The target was a thioredoxin domain-containing protein from Comamonadaceae: MANASAIEPTVRVVCLCASWCGVCRDFVSQYQETMRATPSVVFDWYDIEDDVERLGDVDVESFPCILIGVQGEPVFFGPITPNRGSLELLIQRAPNMTPLPQSQVDRDRLETILRIK

The starting binder was a nanobody, numbered sequentially along its chain: QVQLVESGGGLVQTGDSLRLSCAASGRTFSIKNMGWFRQAPGKERELVAAIFRNGRYTYYADFAKGRFTISRDNAKNMLYLRMSSLKPEDTAVYYCAASTRASGLRRMERYEYWGQGTQVTVSS

This is the structural model for those sequences.
Amino acid sequence: MANASAIEPTVRVVCLCASWCGVCRDFVSQYQETMRATPSVVFDWYDIEDDVERLGDVDVESFPCILIGVQGEPVFFGPITPNRGSLELLIQRAPNMTPLPQSQVDRDRLETILRIK
Amino acid sequence: QVQLVESGGGLVQTGDSLRLSCAASGRTFSIKNMGWFRQAPGKERELVAAIFRNGRYTYYADFAKGRFTISRDNAKNMLYLRMSSLKPEDTAVYYCAASTRASGLRRMERYEYWGQGTQVTVSS
């Protein structure tokens, strides 16, 4: 039977940041520019302090921290250089990335984050 | 688990400086956020300063800004608070605290581990 998901995969980008972090505040405009330039991608921004009830205990090492999902499967999780170019390159590569292994620490939580409405 | 031991408190005069230290031991690899809190007699415990796991992101209570500096040495599992221009209202028991969570830098309820405290008394 033909699969209804044969069209282009859904890419979702989640930025995890904190308002008390200056790098995060400086990154907001770059993130918004990227979002406007890639309307086919779903973008979310969560604050690890304000959104802790939804995020749970996600293990962020530094900011900005980017989570990318393809068809609901996490393919990237980690800090990036906080500019539009770095984010765009990562998004461009996402459909060809191997999903994070099931043995990855926090993989279930990353999947949960990708499902936040 | 994690044990925290403060040192460096004492009796000083208004305008003096002090450096508090906190040694962490045990499962220190799990520590993310660390902070200094204080409690004066009859008052609730309050945040003084906090520092993120990477040692680069800091937060200071308004009364501490410009006078206190928090820092950490992850290689030695040490947390520090350098206090300058001390005032009588800084008199309190100072507590070292640590969290295994990346979130909640400024939220006291997110800190799971606490030291016994070290007394700082600032005379006029």
């Amino acid at each position: 039977m033909a699969n209804a998901s044969a069209i282009e995969p859904t890419v979702r980008v989640v930025c995890l940041c904190a308002s008390w972090c200056g790098v995060c505040r400086d990154f907001v405009s770059q993130y918004q520019e990227t979002m406007r330039a890639t309307p086919s991608v779903v973008f979310d921004w969560y604050d690890i302090e304000d959104d802790v009830e939804r995020l749970g205990d996600v293990d962020v090492e530094s900011f900005p921290c980017i989570l990318i999902g393809v068809q609901g499967e996490p393919v990237f999780f980690g800090p990036i250089t906080p500019n539009r170019g770095s984010l765009e390159l990562l998004i461009q590569r996402a459909p060809n990335m191997t999903p994070l292994p099931q043995s990855q620490v926090d993989r279930d939580r990353l999947e949960t984050i990708l499902r936040i409405k | 688990q994690v044990q925290l031991v403060e040192s460096g408190g004492g009796l000083v005069q208004t305008g003096d400086s002090l450096r508090l230290s906190c040694a962490a031991s045990g499962r220190t690899f799990s520590i993310k956020n660390m902070g200094w809190f204080r409690q004066a007699p009859g008052k609730e415990r309050e945040l003084v300063a906090a520092i993120f796991r990477n040692g680069r992101y800091t937060y200071y209570a308004d009364f501490a800004k410009g006078r206190f500096t928090i820092s950490r040495d992850n290689a030695k599992n040490m947390l520090y608070l350098r206090m300058s221009s001390l005032k009588p209202e800084d008199t309190a028991v100072y507590y070292c605290a640590a969290s295994t969570r990346a979130s909640g830098l400024r939220r006291m309820e997110r800190y799971e581990y606490w030291g016994q405290g070290t007394q700082v008394t600032v005379s006029s």

All structures, and every gain, loss or lack of change in binding, were computed rather than measured.

## Mutant 1: N54Y, Y57W, L105P

With N54Y, Y57W and L105P present, the binder's predicted hold loosened greatly, and no reliable pose emerged. In the starting design, the first reference, CDR2 Tyr57 lay against target Trp20, Cys21, Ser62 and Phe63 and hydrogen-bonded to the Phe63 backbone. CDR3 Leu105 also met Trp20, while its backbone bonded to target Glu49; binder Asn54 was peripheral. Proline lacks an amide hydrogen and tryptophan needs more room, but neither could be blamed separately.

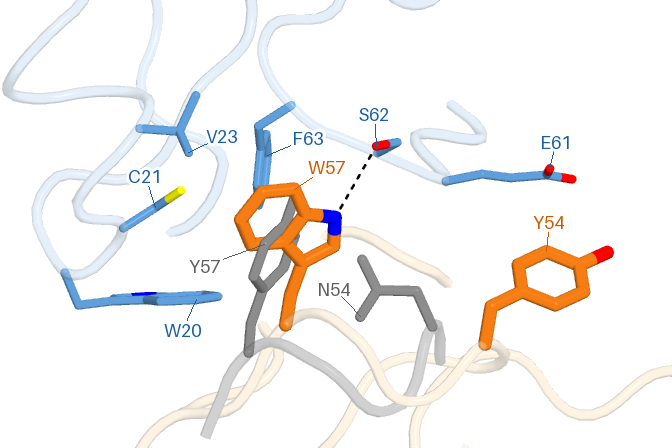
Y57W and N54Y are shown with target Trp20, Cys21, Val23 and Glu61 to Phe63, with old side chains gray, new ones orange and target residues blue. Only one of the repeated predictions is pictured each time, with dashes for its possible hydrogen bonds; a bond that most other predictions lack is treated as absent in the text.

## Mutant 2: G104K

Carrying G104K, the nanobody was probably a weaker binder than the reference. The backbone of CDR3 Gly104 had hydrogen-bonded to target Glu49. Lysine bonded instead to the target's Val58 backbone, the pose shifted, and binder Arg106 took up Glu49. The site apparently could not house a long side chain without rearranging.

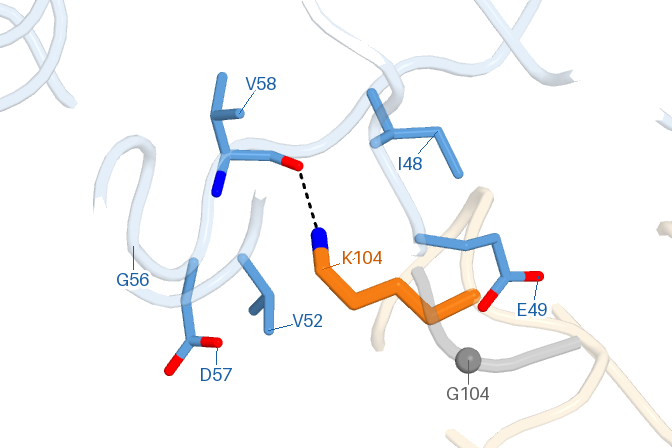
G104K is shown with target Ile48, Glu49, Val52 and Gly56 to Val58.

## Mutant 3: R53S, L105F, R107P

Modeling suggested that, upon R53S, L105F and R107P, the binder lost much of its affinity, leaving no dependable pose. CDR2 Arg53 had formed a salt bridge with target Asp59, bonded to the Val60 backbone and rested against Glu61. Serine offered neither its charge nor its reach. However, the substitutions at Leu105, beside target Trp20, and Arg107, which grazed target Glu49 and Val52, obscured the cause.

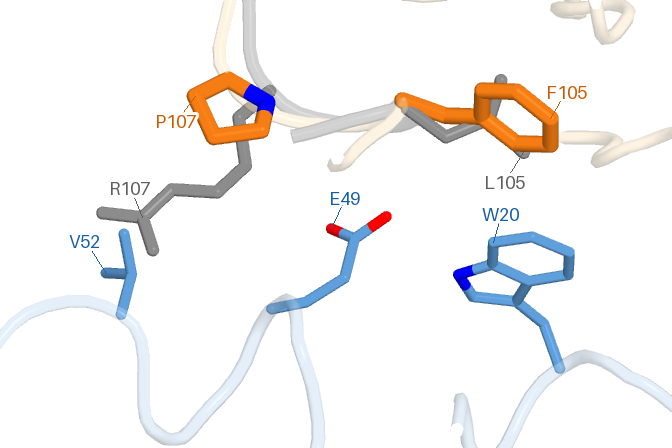
L105F and R107P are shown with target Trp20, Glu49 and Val52.

## Mutant 4: R53N, Y57H, T100V

With R53N, Y57H and T100V in place, the predicted grip loosened. Binder His57 preserved the tyrosine's contacts and added a hydrogen bond to target Ser62, but Asn53 made no lasting contact, nor did Val100 at the edge of CDR3. Binder Phe52 also left target Trp20, while Tyr59 moved onto it. Losing the salt bridge to target Asp59 was a plausible, though unisolated, cost.

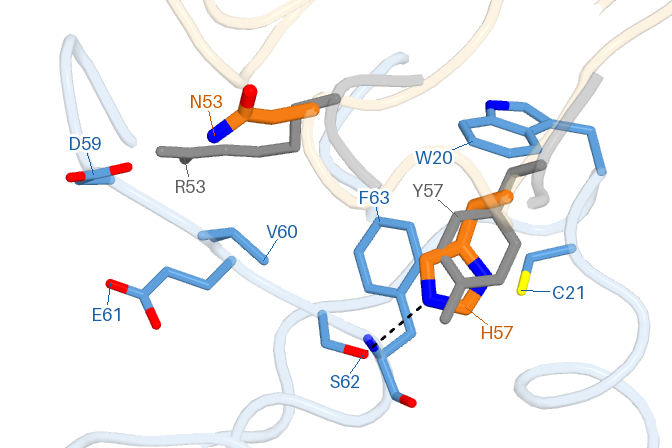
Y57H and R53N are shown with target Trp20, Cys21 and Asp59 to Phe63.

## Mutant 5: Y57S, T100F, R110M

Bearing Y57S, T100F and R110M, the nanobody was probably a far weaker binder, and it could not be placed with confidence. CDR3 Thr100 and Arg110 had only brushed target Asp57 and Val52, respectively. Suspicion therefore fell mainly on binder position 57, where serine could hardly replace a ring spanning target Trp20 and Phe63.

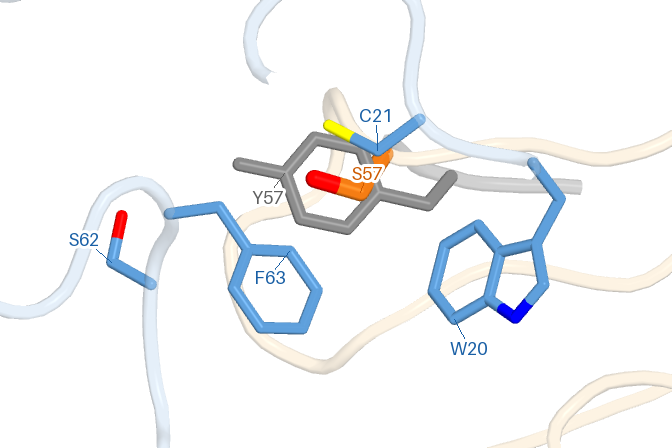
Y57S is shown with target Trp20, Cys21, Ser62 and Phe63.

## Mutant 6: A102S

Calculations suggested that, upon A102S, the binder retained about the same affinity. CDR3 Ala102 had touched the target only lightly. Serine lay against target Val60 and hydrogen-bonded to its backbone and to Asp59. These bonds may merely have repaid the cost of stripping water from the polar groups, and the substitution was not kept.

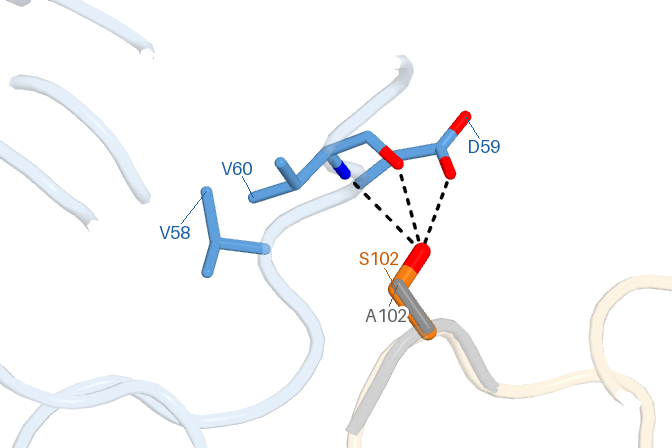
A102S is shown with target Val58, Asp59 and Val60.

## Mutant 7: R53E, L105I

Given R53E and L105I, the predicted hold weakened sharply, and no credible pose remained. Glutamate put a negative charge where binder Arg53 had faced target Asp59 and Glu61, making repulsion a likely explanation. Isoleucine, branched close to the backbone, may also have fitted poorly against target Trp20.

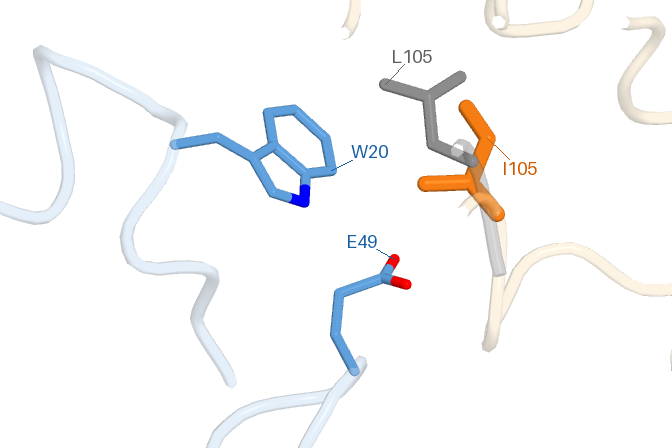
L105I is shown with target Trp20 and Glu49.

## Mutant 8: F52W, R53K

Carrying F52W and R53K, the nanobody was probably a stronger binder, and it became the reference. Phe52 in CDR2 had lain against target Trp20 and Phe63. Tryptophan kept these contacts, reached Ile48 and hydrogen-bonded to the Glu61 backbone, which a phenyl ring cannot do. Lys53 preserved the arginine's interactions and added a salt bridge to target Glu61. Nearby, binder Asn54 bonded to the Glu61 backbone and Arg56 met target Ser62. Either substitution, or both, could have supplied the gain.

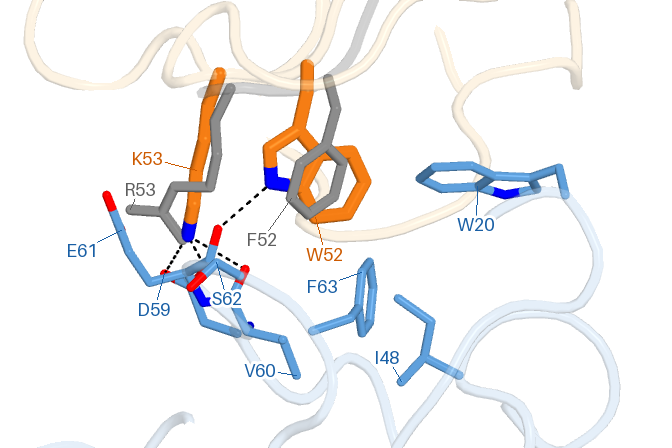
F52W and R53K are shown with target Trp20, Ile48 and Asp59 to Phe63.

## Mutant 9: W52R, Y57N

Modeling indicated that, upon W52R and Y57N, the binder lost affinity heavily and had no convincing pose. Both CDR2 rings that had covered target Trp20 and Phe63 were gone. Charged and small polar side chains were presumably poor partners for this largely nonpolar surface.

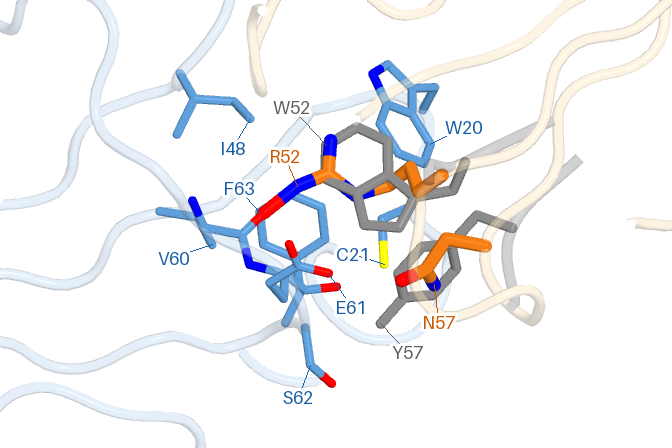
W52R and Y57N are shown with target Trp20, Cys21, Ile48 and Val60 to Phe63.

## Mutant 10: G104N, L105A

Once G104N and L105A were present, the computed hold loosened greatly, with no trustworthy pose. Both CDR3 positions had bonded to target Glu49 through their backbones. Asparagine may have crowded the glycine site, as lysine seemed to, while alanine removed most of the side chain that had met target Trp20.

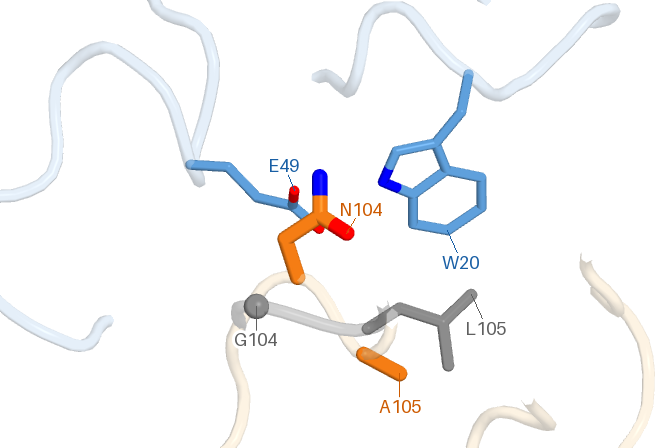
G104N and L105A are shown with target Trp20 and Glu49, with the mutant laid onto the reference pose.

## Mutant 11: K53F

Carrying K53F alone, the nanobody was probably a far weaker binder, and its pose was unresolved. Lys53 had paired with target Asp59 and Glu61 and donated a hydrogen bond to the Val60 backbone. Phenylalanine could do neither. Together with the serine, asparagine and glutamate mutants, this isolated substitution argued that the position needed a long, positive side chain.

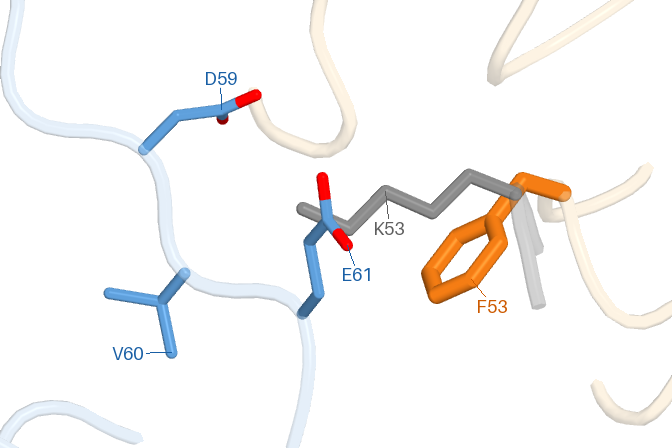
K53F is shown with target Asp59, Val60 and Glu61.

## Mutant 12: Y59F, R101S, L105F

Modeling suggested that, upon Y59F, R101S and L105F, the binder gained affinity, and all three were carried forward. CDR2 Phe59 settled against target Trp20, where the tyrosine had made no steady contact. CDR3 Ser101 hydrogen-bonded to target Asp57, which the arginine had only skimmed. Phe105 stayed on Trp20, although the backbone bonds to target Glu49 passed from binder positions 104 and 105 to Arg106. Binder Lys32 lost its salt bridge to target Asp59.

An aromatic enclosure of Trp20 may have helped, but the credit could not be divided. L105F had also occurred in mutant 3, whose loss now seemed more likely to stem from its companion substitutions.

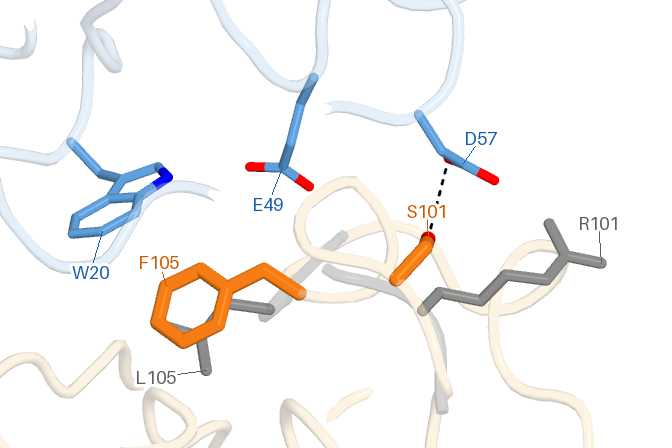
L105F and R101S are shown with target Trp20, Glu49 and Asp57.

## Mutant 13: Y57H, S103N

With Y57H and S103N present, the predicted hold slackened markedly. Binder His57 kept only target Trp20, giving up Ser62 and Phe63. CDR3 Ser103 had hydrogen-bonded to target Asp57, whereas asparagine bonded to the Gly56 and Val58 backbones. Binder Lys53 also lost its salt bridge to target Glu61. Since histidine had preserved the tyrosine's contacts in mutant 4, its fit appeared to depend on the surrounding residues.

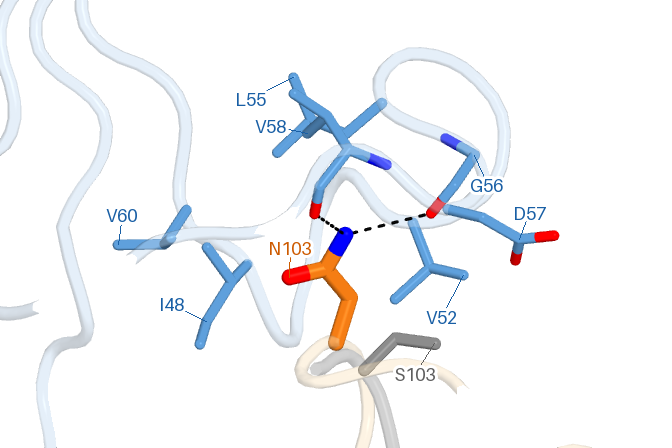
S103N is shown with target Ile48, Val52, Leu55 to Val58 and Val60.

## Mutant 14: S99T

Bearing S99T, the nanobody was probably a stronger binder, and it replaced the reference. Neither serine nor threonine at this CDR3 position made steady contact with the target, so direct interactions did not explain the gain. Binder Lys32 in CDR1 regained its salt bridge to target Asp59, and Ser103 moved from target Val52 to Ile48. The added methyl group may have adjusted the loop from within.

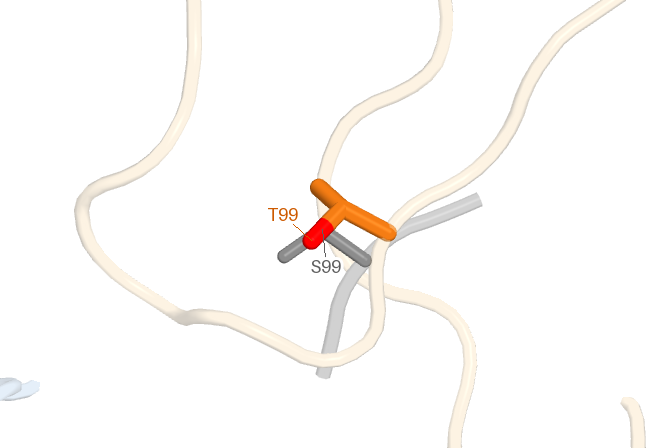
S99T is shown with no target residue close enough to be drawn.

## Mutant 15: S103E

Calculations indicated that, upon S103E, the binder suffered a large loss of affinity. Ser103 had rested on target Ile48 and bonded to Asp57 through both backbone and side chain. Glutamate instead brought a like charge close to Asp57, which also lost its hydrogen bond with binder Ser101 and its salt bridge with Arg110. Repulsion probably disrupted this polar network.

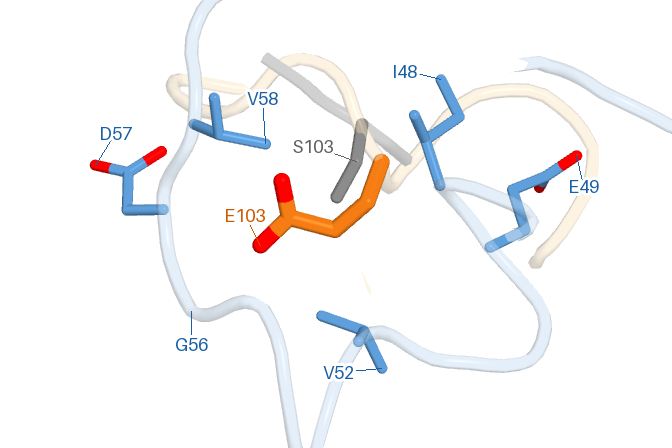
S103E is shown with target Ile48, Glu49, Val52 and Gly56 to Val58.

## The final design

Mutant 14 was the best design overall, combining F52W, R53K, Y59F, S99T, R101S and L105F. It had a confidently modeled interface and was predicted to bind far better than the starting nanobody.

Its sequence was: QVQLVESGGGLVQTGDSLRLSCAASGRTFSIKNMGWFRQAPGKERELVAAIWKNGRYTFYADFAKGRFTISRDNAKNMLYLRMSSLKPEDTAVYYCAATTSASGFRRMERYEYWGQGTQVTVSS

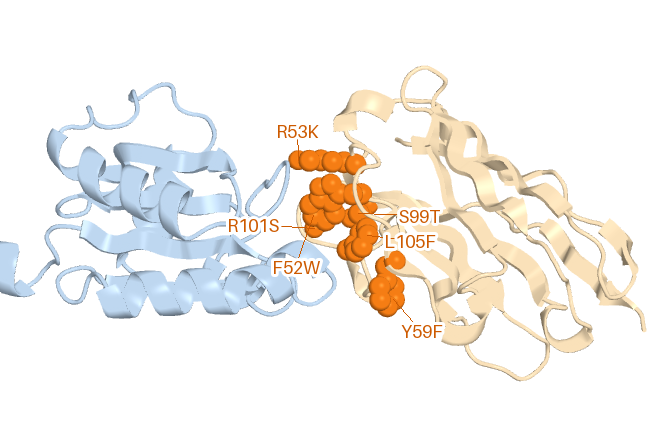
The whole final complex is shown with the target pale blue, the binder pale orange and side chains that differ from the start as orange spheres.

The predictions favored aromatic side chains around the target's loop residue Trp20: binder Trp52, Tyr57, Phe59 and Phe105, with the first two also covering Phe63 and bonding to the target backbone. The acidic loop residues were best met by positive charge, with binder Lys53 facing Asp59 and Glu61, Lys32 facing Asp59, Arg110 facing Asp57, and Arg106 and Arg107 facing Glu49 and Asp50. Close to target Asp57, the models favored small hydrogen-bonding side chains, binder Ser101 and Ser103, with glycine at 104 and threonine at 99 behind the interface.

The predictions disfavored neutral or acidic residues at binder position 53, glutamate at 103 and larger side chains at 104. Every mutant replacing Tyr57 also fared worse, although none tested that substitution alone.